# Mutating a minibinder against a Nostoc glutamine amidotransferase domain

The starting design is a 63-residue helical minibinder whose second and third helices rest on strands and loops of its target, the glutamine amidotransferase type-2 domain of Nostoc sp. glutamine--fructose-6-phosphate aminotransferase. All structures and binding outcomes here are computed, not measured.

Target sequence: CGIVGYIGTQAATDILLAGLEKLEYRGYDSAGIATVWEGEINCVRAKGKLHNLRSKLELIETPAQIGIGHTRWATHGKPEEYNAHPHVDTAMPVAVQNGIIENYRELREELKAKGHVFRSETDTEVIPHLIAEILKNFSASSSSSDFLEAVSQAVNRLEGAFALAVVCADYPDELIVVRQQAPLVIGFGQGEFFCASDTPAIVAYTRAVLPLENGEIARLTPL

Starting design: SLLDKFKKLKASIEQGDISISLFNQFQEVIDEMEAESPDAAEEVEEGRKAKQAALRALIRSLN

Computed backbone of the complex, before any changes:
Amino acid sequence: CGIVGYIGTQAATDILLAGLEKLEYRGYDSAGIATVWEGEINCVRAKGKLHNLRSKLELIETPAQIGIGHTRWATHGKPEEYNAHPHVDTAMPVAVQNGIIENYRELREELKAKGHVFRSETDTEVIPHLIAEILKNFSASSSSSDFLEAVSQAVNRLEGAFALAVVCADYPDELIVVRQQAPLVIGFGQGEFFCASDTPAIVAYTRAVLPLENGEIARLTPL
Amino acid sequence: SLLDKFKKLKASIEQGDISISLFNQFQEVIDEMEAESPDAAEEVEEGRKAKQAALRALIRSLN
């Protein structure tokens, strides 16, 4: 599985696709990209090879400057479009994940009891729903990022080994990255940031690369 | 010389100059030293540590 993310001043789609191509050194059975533009999430998924995803994305042509992407390797479950990352709650947070969320069944039942509707079979889908649930308890604040705090609280409730990248339509200038055992790196550009599960996805753009440490959460913003 | 350039760039990074062009230049110098100066292994490691410390400080400033 591969994670890519971008936030900055360039159109995100081509950067995300190029990054996913660099992580395509094993066969994979699905891929997806989500971007944030004008207060909305645009999520495009495809099963099969990356050129299927590229063909779908060429029909959309988005100027969005923030997004995340994921490839799922063929060794995990059936290749179904509804199980591809990114996973969304109905309104706002979108996440991609590498790894395992060991307590996802308990979280899924709690979130269903609170009215959340699940659309996939993956453990990853609990993440955007949990973040959305936590965000309901927040007031807007000009002095801190509610999104970073909500992701931090959600991560504290997750058990397992994982890496995450998260975006949200209500926080269009923020990309949150998380490492809990599974690898994730940050790339630094001029007015832009990259993230990826491995450096080949970002070295074409920058050599300023920082591996996250285990347990680290970071908010990437060009502001 | 290559070592002189390394020392200059490292000092700039350690003083808080965090421009991306500086980081890219420094990485190029580190790569050249590693490939062409086998006696410089300690300097190469110290350069990588200085780079990572500066990048981590930048991330902390965003949080």

On binder helix 3, Leu55 and Ile59 cover a hydrophobic patch around target Phe188, while Arg56 forms salt bridges with target Glu213 and Glu216. On helix 2, Asp31 pairs with target Arg207.

## Round 1: p.Lys51Trp

Lys51, on binder helix 3, only grazes target Arg207. Once p.Lys51Trp is in the sequence, predicted affinity is higher, and this variant becomes the current lead. The tryptophan finds no steady partner, although binder Ile59 gains contact with target Phe193. The contacts do not clearly explain the gain.

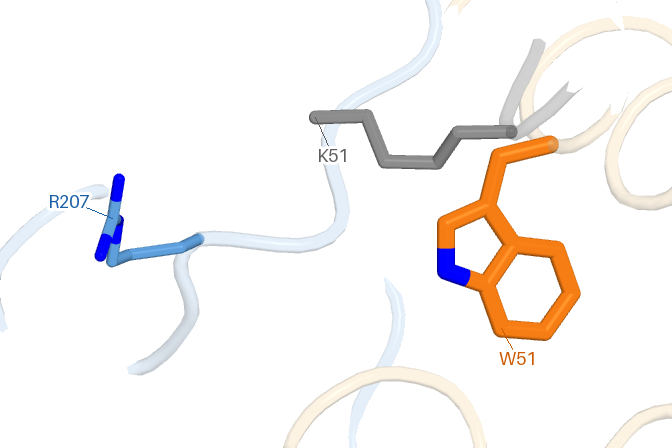
Binder mutation p.Lys51Trp near target Arg207, with the old side chain gray, the new one orange and the target blue. Throughout, dashed lines are the polar contacts of just the one model drawn; the text goes by what most predictions agree on, which may be fewer bonds.

## Round 2: p.Asn24Leu

In the current lead, Asn24 on helix 2 has no stable target contact. Introduced into this binder, p.Asn24Leu is a neutral change for predicted binding and is not kept. Leucine reaches target Gly189, but binder Ile20 and Phe23 lose contacts, possibly cancelling the benefit.

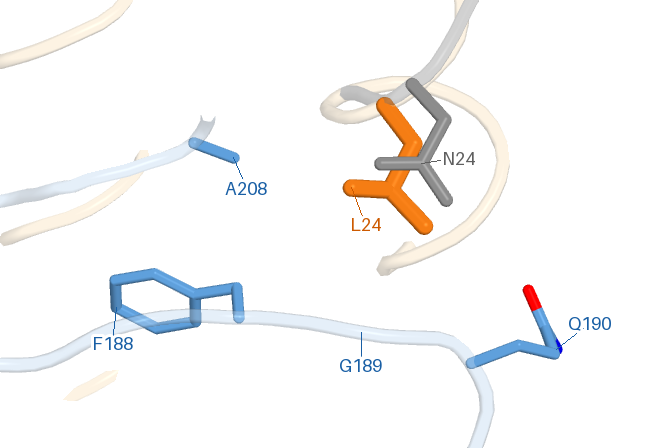
p.Asn24Leu with target Phe188, Gly189 and Gln190, the old binder overlaid on the new pose.

## Round 3: p.Ile20Asp/p.Gln27Asn/p.Leu55Met

Binder Ile20 touches target Phe188 and Gly189, Gln27 meets target Arg207, and Leu55 covers target Phe188 and Leu210. With these mutations, modelled binding appears unaffected, so the current lead stands. Asp20 hydrogen-bonds to the target's Gly191 backbone, Asn27 shifts to target Ala208, and Met55 adds target Phe193. Loss of the binder's Asp31 salt bridge may offset these gains.

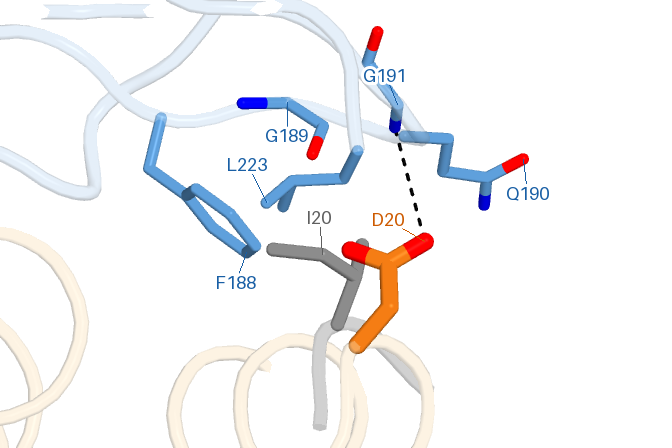
Overlay of p.Ile20Asp beside target Phe188, Gly189 and Gly191.

## Round 4: p.Ile20Leu/p.Phe23Leu/p.Leu55Ile

Binder Ile20 and Leu55 both touch target Phe188, while Phe23 lies against target Arg207 and Ala208. Once these mutations are in place, predicted affinity is far lower, and they are discarded. No reliable binding arrangement emerges. All remain hydrophobic, suggesting that shape matters, but no single mutation can be blamed.

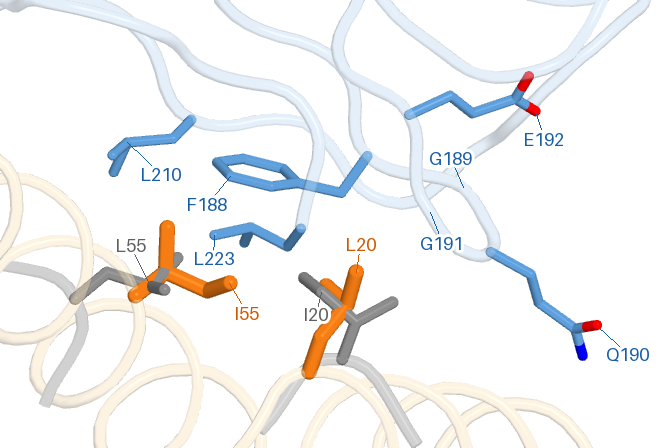
Overlay of p.Ile20Leu/p.Leu55Ile near target Phe188, Gly189 and Leu210.

## Round 5: p.Gln27Asn

Binder Gln27 rests against target Arg207. Introduced alone, p.Gln27Asn is a setback for predicted binding and is dropped. Asparagine still touches that arginine, and binder Ile18 gains target Phe188, so the contacts leave the decline unexplained.

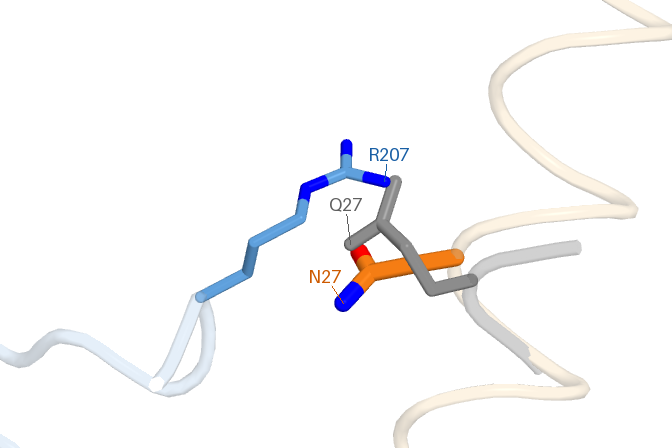
p.Gln27Asn beside target Arg207.

## Round 6: p.Asn24Leu/p.Leu55Met/p.Leu62Arg

Binder Asn24 lacks a steady partner, Leu55 covers target Phe188 and Leu210, and Leu62 touches target Phe193. In the presence of these mutations, computed binding appears enhanced, and all enter the current lead.

Leu24 lies across target Phe188, Gly189 and Gln190, while Met55 keeps leucine's partners. Arg62 retains a backbone hydrogen bond to target Arg219 and adds one to the target's Thr221 backbone. Broader nonpolar coverage and the new bond may both help, though their contributions cannot be separated.

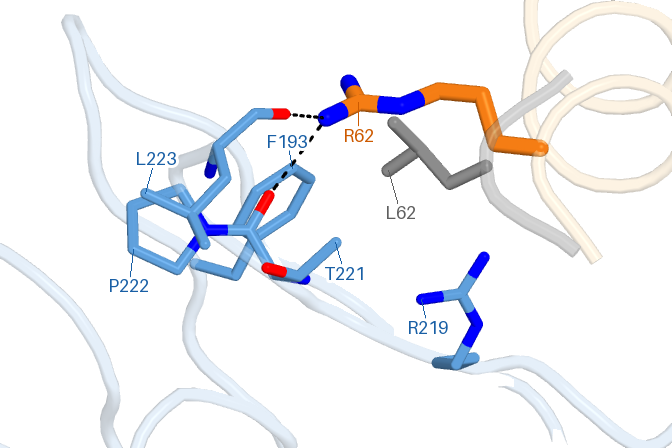
p.Leu62Arg among target Phe193, Arg219 and Thr221.

## Round 7: p.Trp51Thr

Binder Trp51 now contacts target Phe188, Ala208, Val209 and Leu210. With p.Trp51Thr in the sequence, predicted affinity is essentially unchanged, and tryptophan stays. Threonine has no lasting target contact, but binder Ile20 settles against target Phe188, perhaps compensating.

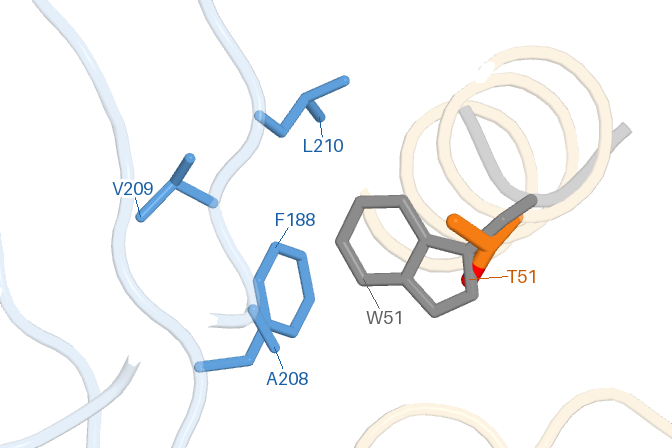
p.Trp51Thr with target Phe188, Ala208, Val209 and Leu210.

## Round 8: p.Ser21His/p.Gln27Tyr/p.Trp51Met

Binder Ser21 brushes target Gln190, Gln27 meets target Arg207 and Ala208, and Trp51 covers the hydrophobic patch. Introduced together, these mutations are a predicted setback and are not retained. His21 remains peripheral, Tyr27 adds a hydrogen bond to the target's Arg207 backbone, and Met51 disengages. Since losing tryptophan is tolerated in round 7, that loss alone probably does not explain the decline.

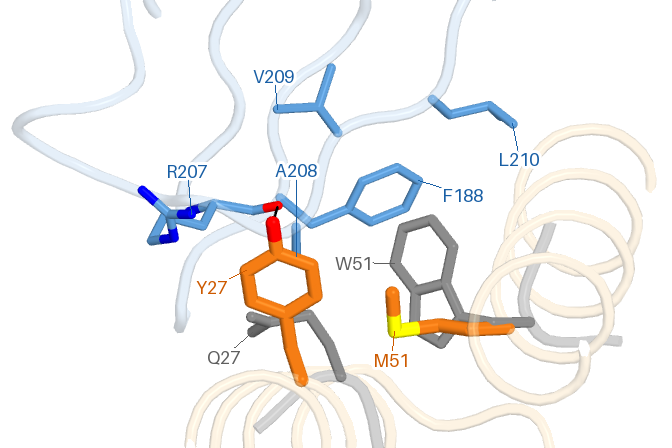
p.Gln27Tyr/p.Trp51Met near target Phe188, Arg207 and Ala208.

## Round 9: p.Gln27Asn

In the current lead, Gln27 touches both Arg207 and Ala208 of the target. In the presence of p.Gln27Asn, modelled binding appears unaffected, and glutamine remains. The shorter amide keeps only Ala208, while binder Arg62 gains target Leu223. The contrast with round 5 suggests that this mutation's cost depends on the surrounding sequence.

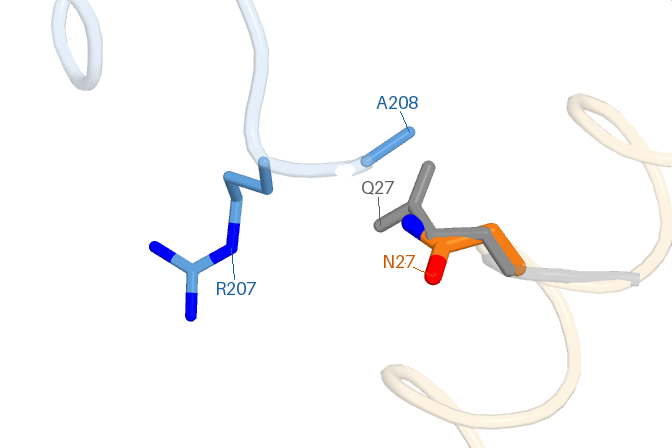
p.Gln27Asn beside target Arg207 and Ala208.

## Round 10: p.Leu24Asp

Binder Leu24 lies on target Phe188, Gly189 and Gln190. Once aspartate replaces it, expected affinity is far lower, so leucine stays. The binder can no longer be placed with confidence. Burying a carboxylate against an aromatic surface is probably costly, a penalty the original uncharged asparagine would largely avoid.

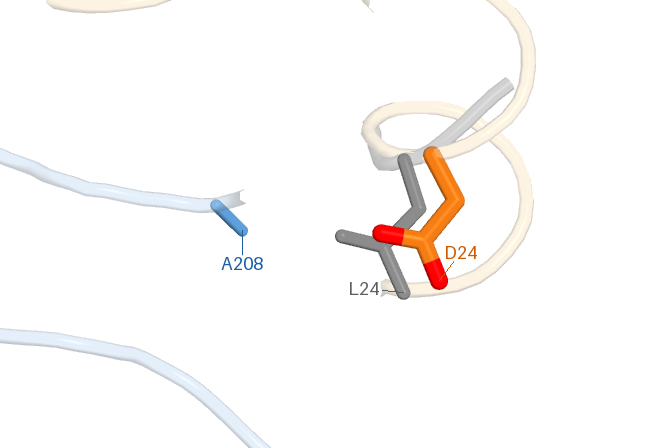
Overlay of p.Leu24Asp with target Ala208.

## Round 11: p.Gln52Phe/p.Met55Tyr/p.Arg56Lys

Binder Gln52, Met55 and Arg56 all touch target Leu210, and Arg56 also bonds to the target's Glu213, Glu216 and Pro211 backbone. Introduced into helix 3, the mutations are a major setback for predicted binding and are rejected. No dependable pose remains. The aromatic rings may crowd the patch, and lysine may not reproduce arginine's hydrogen bonding, but neither effect is isolated.

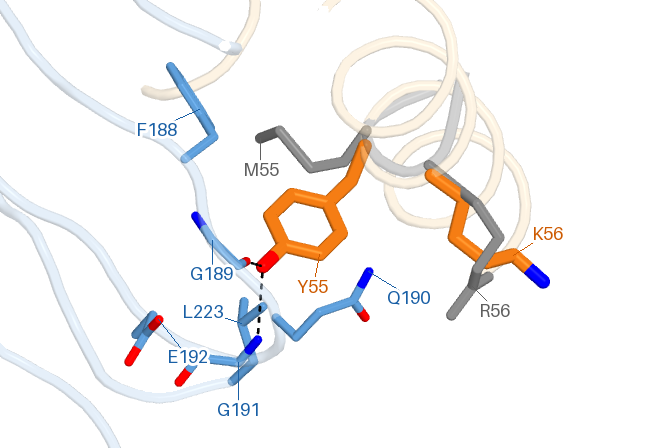
Overlay of p.Met55Tyr/p.Arg56Lys near target Phe188, Gln190 and Glu192.

## Round 12: p.Asp31Trp

Binder Asp31 forms a salt bridge with target Arg207. In the presence of p.Asp31Trp, computed binding appears diminished, and aspartate is retained. Tryptophan leans on the arginine, which loses contact with binder Gln27. Packing is apparently a poor substitute for complementary charge here.

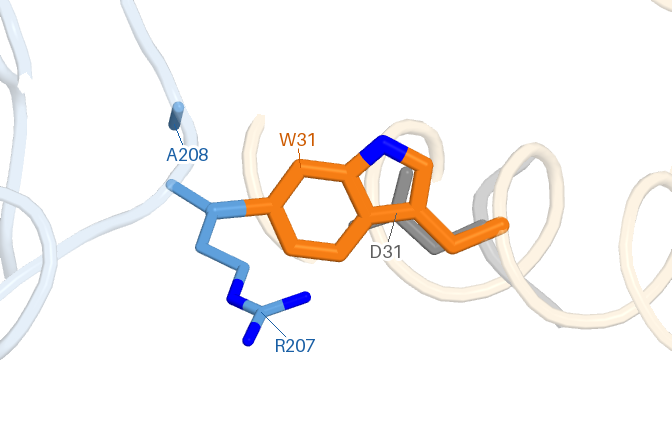
p.Asp31Trp beside target Arg207 and Ala208.

## Round 13: p.Arg62Pro

Binder Arg62, ending helix 3, hydrogen-bonds to target Arg219 and Thr221. Once proline is in the sequence, predicted affinity is much lower, and the current lead stands. Proline touches Thr221 but makes neither bond. Its rigid ring and missing amide hydrogen probably disturb the helix end.

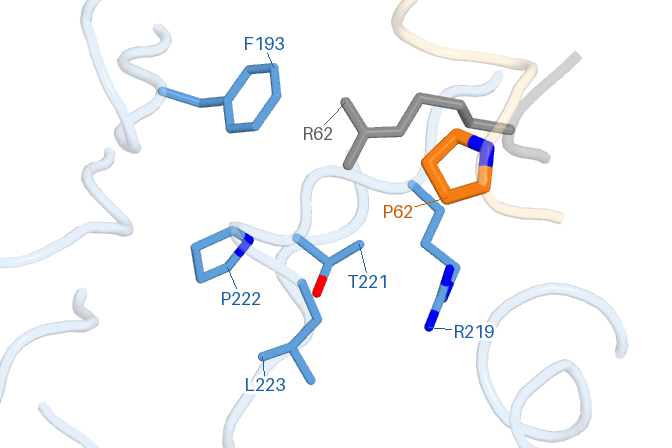
p.Arg62Pro among target Phe193, Arg219 and Thr221.

## Round 14: p.Ile20Tyr

Binder Ile20 now rests on target Phe193. Introduced here, p.Ile20Tyr is a setback for modelled binding and is dropped. Tyrosine spans target Phe188 to Gln190 and hydrogen-bonds to the target backbone at Gly189 and Glu192. Binder Leu24 and Asn63 lose contacts, however, suggesting that the larger ring unsettles the fit elsewhere.

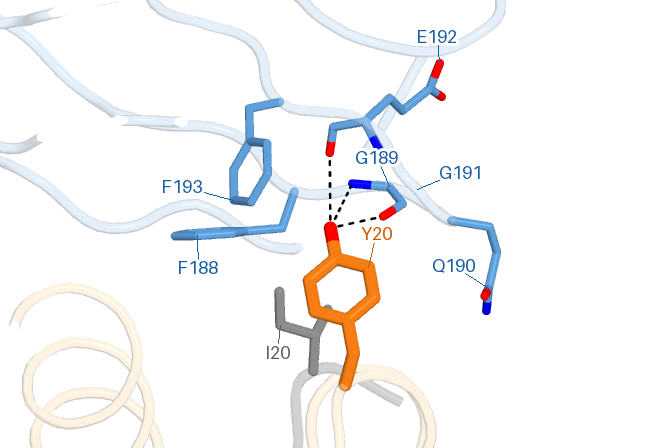
p.Ile20Tyr along target Phe188 through Phe193.

## Round 15: p.Phe23Leu

Phe23, on binder helix 2, no longer has a steady target partner. In the presence of p.Phe23Leu, predicted binding appears enhanced, and the variant becomes the current lead. Leucine also lacks a partner, so the contacts offer no explanation, though better packing within the binder is possible. The decline in round 4 may therefore reflect the accompanying mutations or the earlier background.

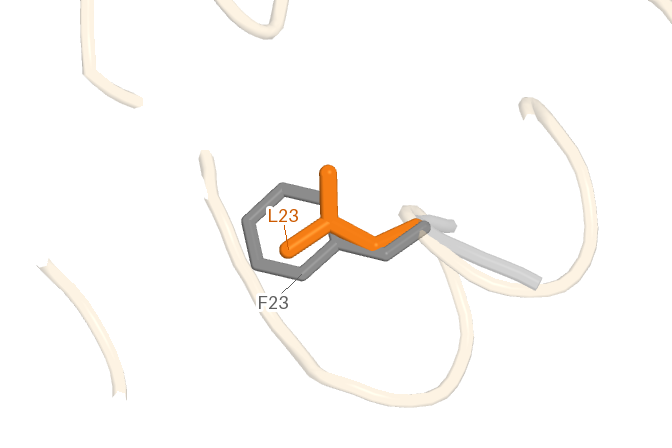
p.Phe23Leu, with no target residue close enough to show.

## Round 16: p.Ile20Ala/p.Ser21Asp/p.Gln27Asn

Binder Ile20 touches target Phe193, Ser21 skims target Gln190, and Gln27 meets target Arg207 and Ala208. Once these mutations are in place, computed affinity is lower, and they are not kept. Ala20 contacts target Phe188, Asp21 hydrogen-bonds to target Gln190, and Asn27 retains only target Ala208. Binder Trp51 and Ile59 leave target Phe188, and Arg62 loses its bond to target Thr221, which may outweigh the gains.

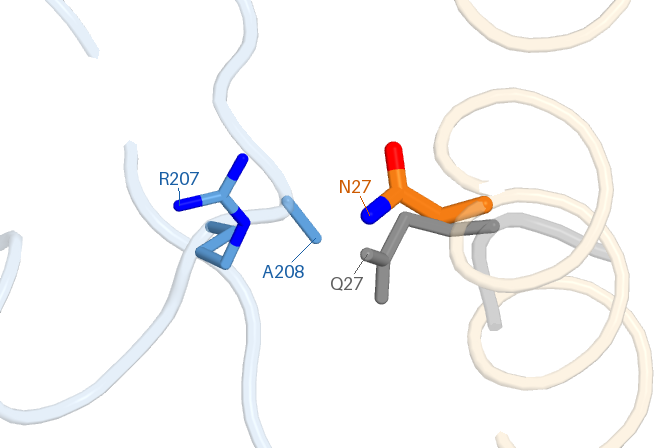
p.Gln27Asn next to target Arg207 and Ala208.

## The resulting design

The best design carries p.Phe23Leu/p.Asn24Leu/p.Lys51Trp/p.Leu55Met/p.Leu62Arg. Its interface is confidently modelled, and it is predicted to bind far better than the starting design.

Final sequence: SLLDKFKKLKASIEQGDISISLLLQFQEVIDEMEAESPDAAEEVEEGRKAWQAAMRALIRSRN

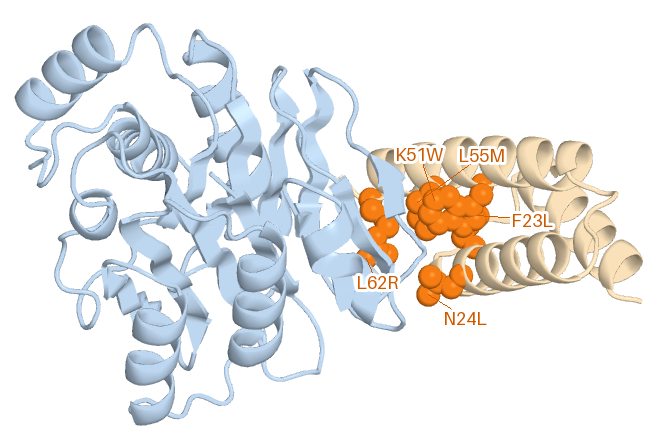
The final complex, with the target pale blue, the binder pale orange and mutated side chains as orange spheres.

## What this target wants from a binder

The predictions favor nonpolar coverage of the patch around target Phe188 and Leu210, supplied by binder Leu24, Trp51, Met55 and Ile59, although position 51 also tolerates threonine. Nearby, they prefer isoleucine to tyrosine at binder position 20 and leucine to phenylalanine at 23, while glutamine at 27 matches or exceeds asparagine.

Around this patch, they favor complementary charges and backbone hydrogen bonds. Binder Asp31 pairs with target Arg207, binder Arg56 and Arg60 pair with target Glu213 and Glu216, and binder Arg62 and Asn63 bond to the target around Arg219. They disfavor aspartate at binder position 24, tryptophan at 31, proline at 62, and the combination of aromatic residues at 52 and 55 with lysine at 56.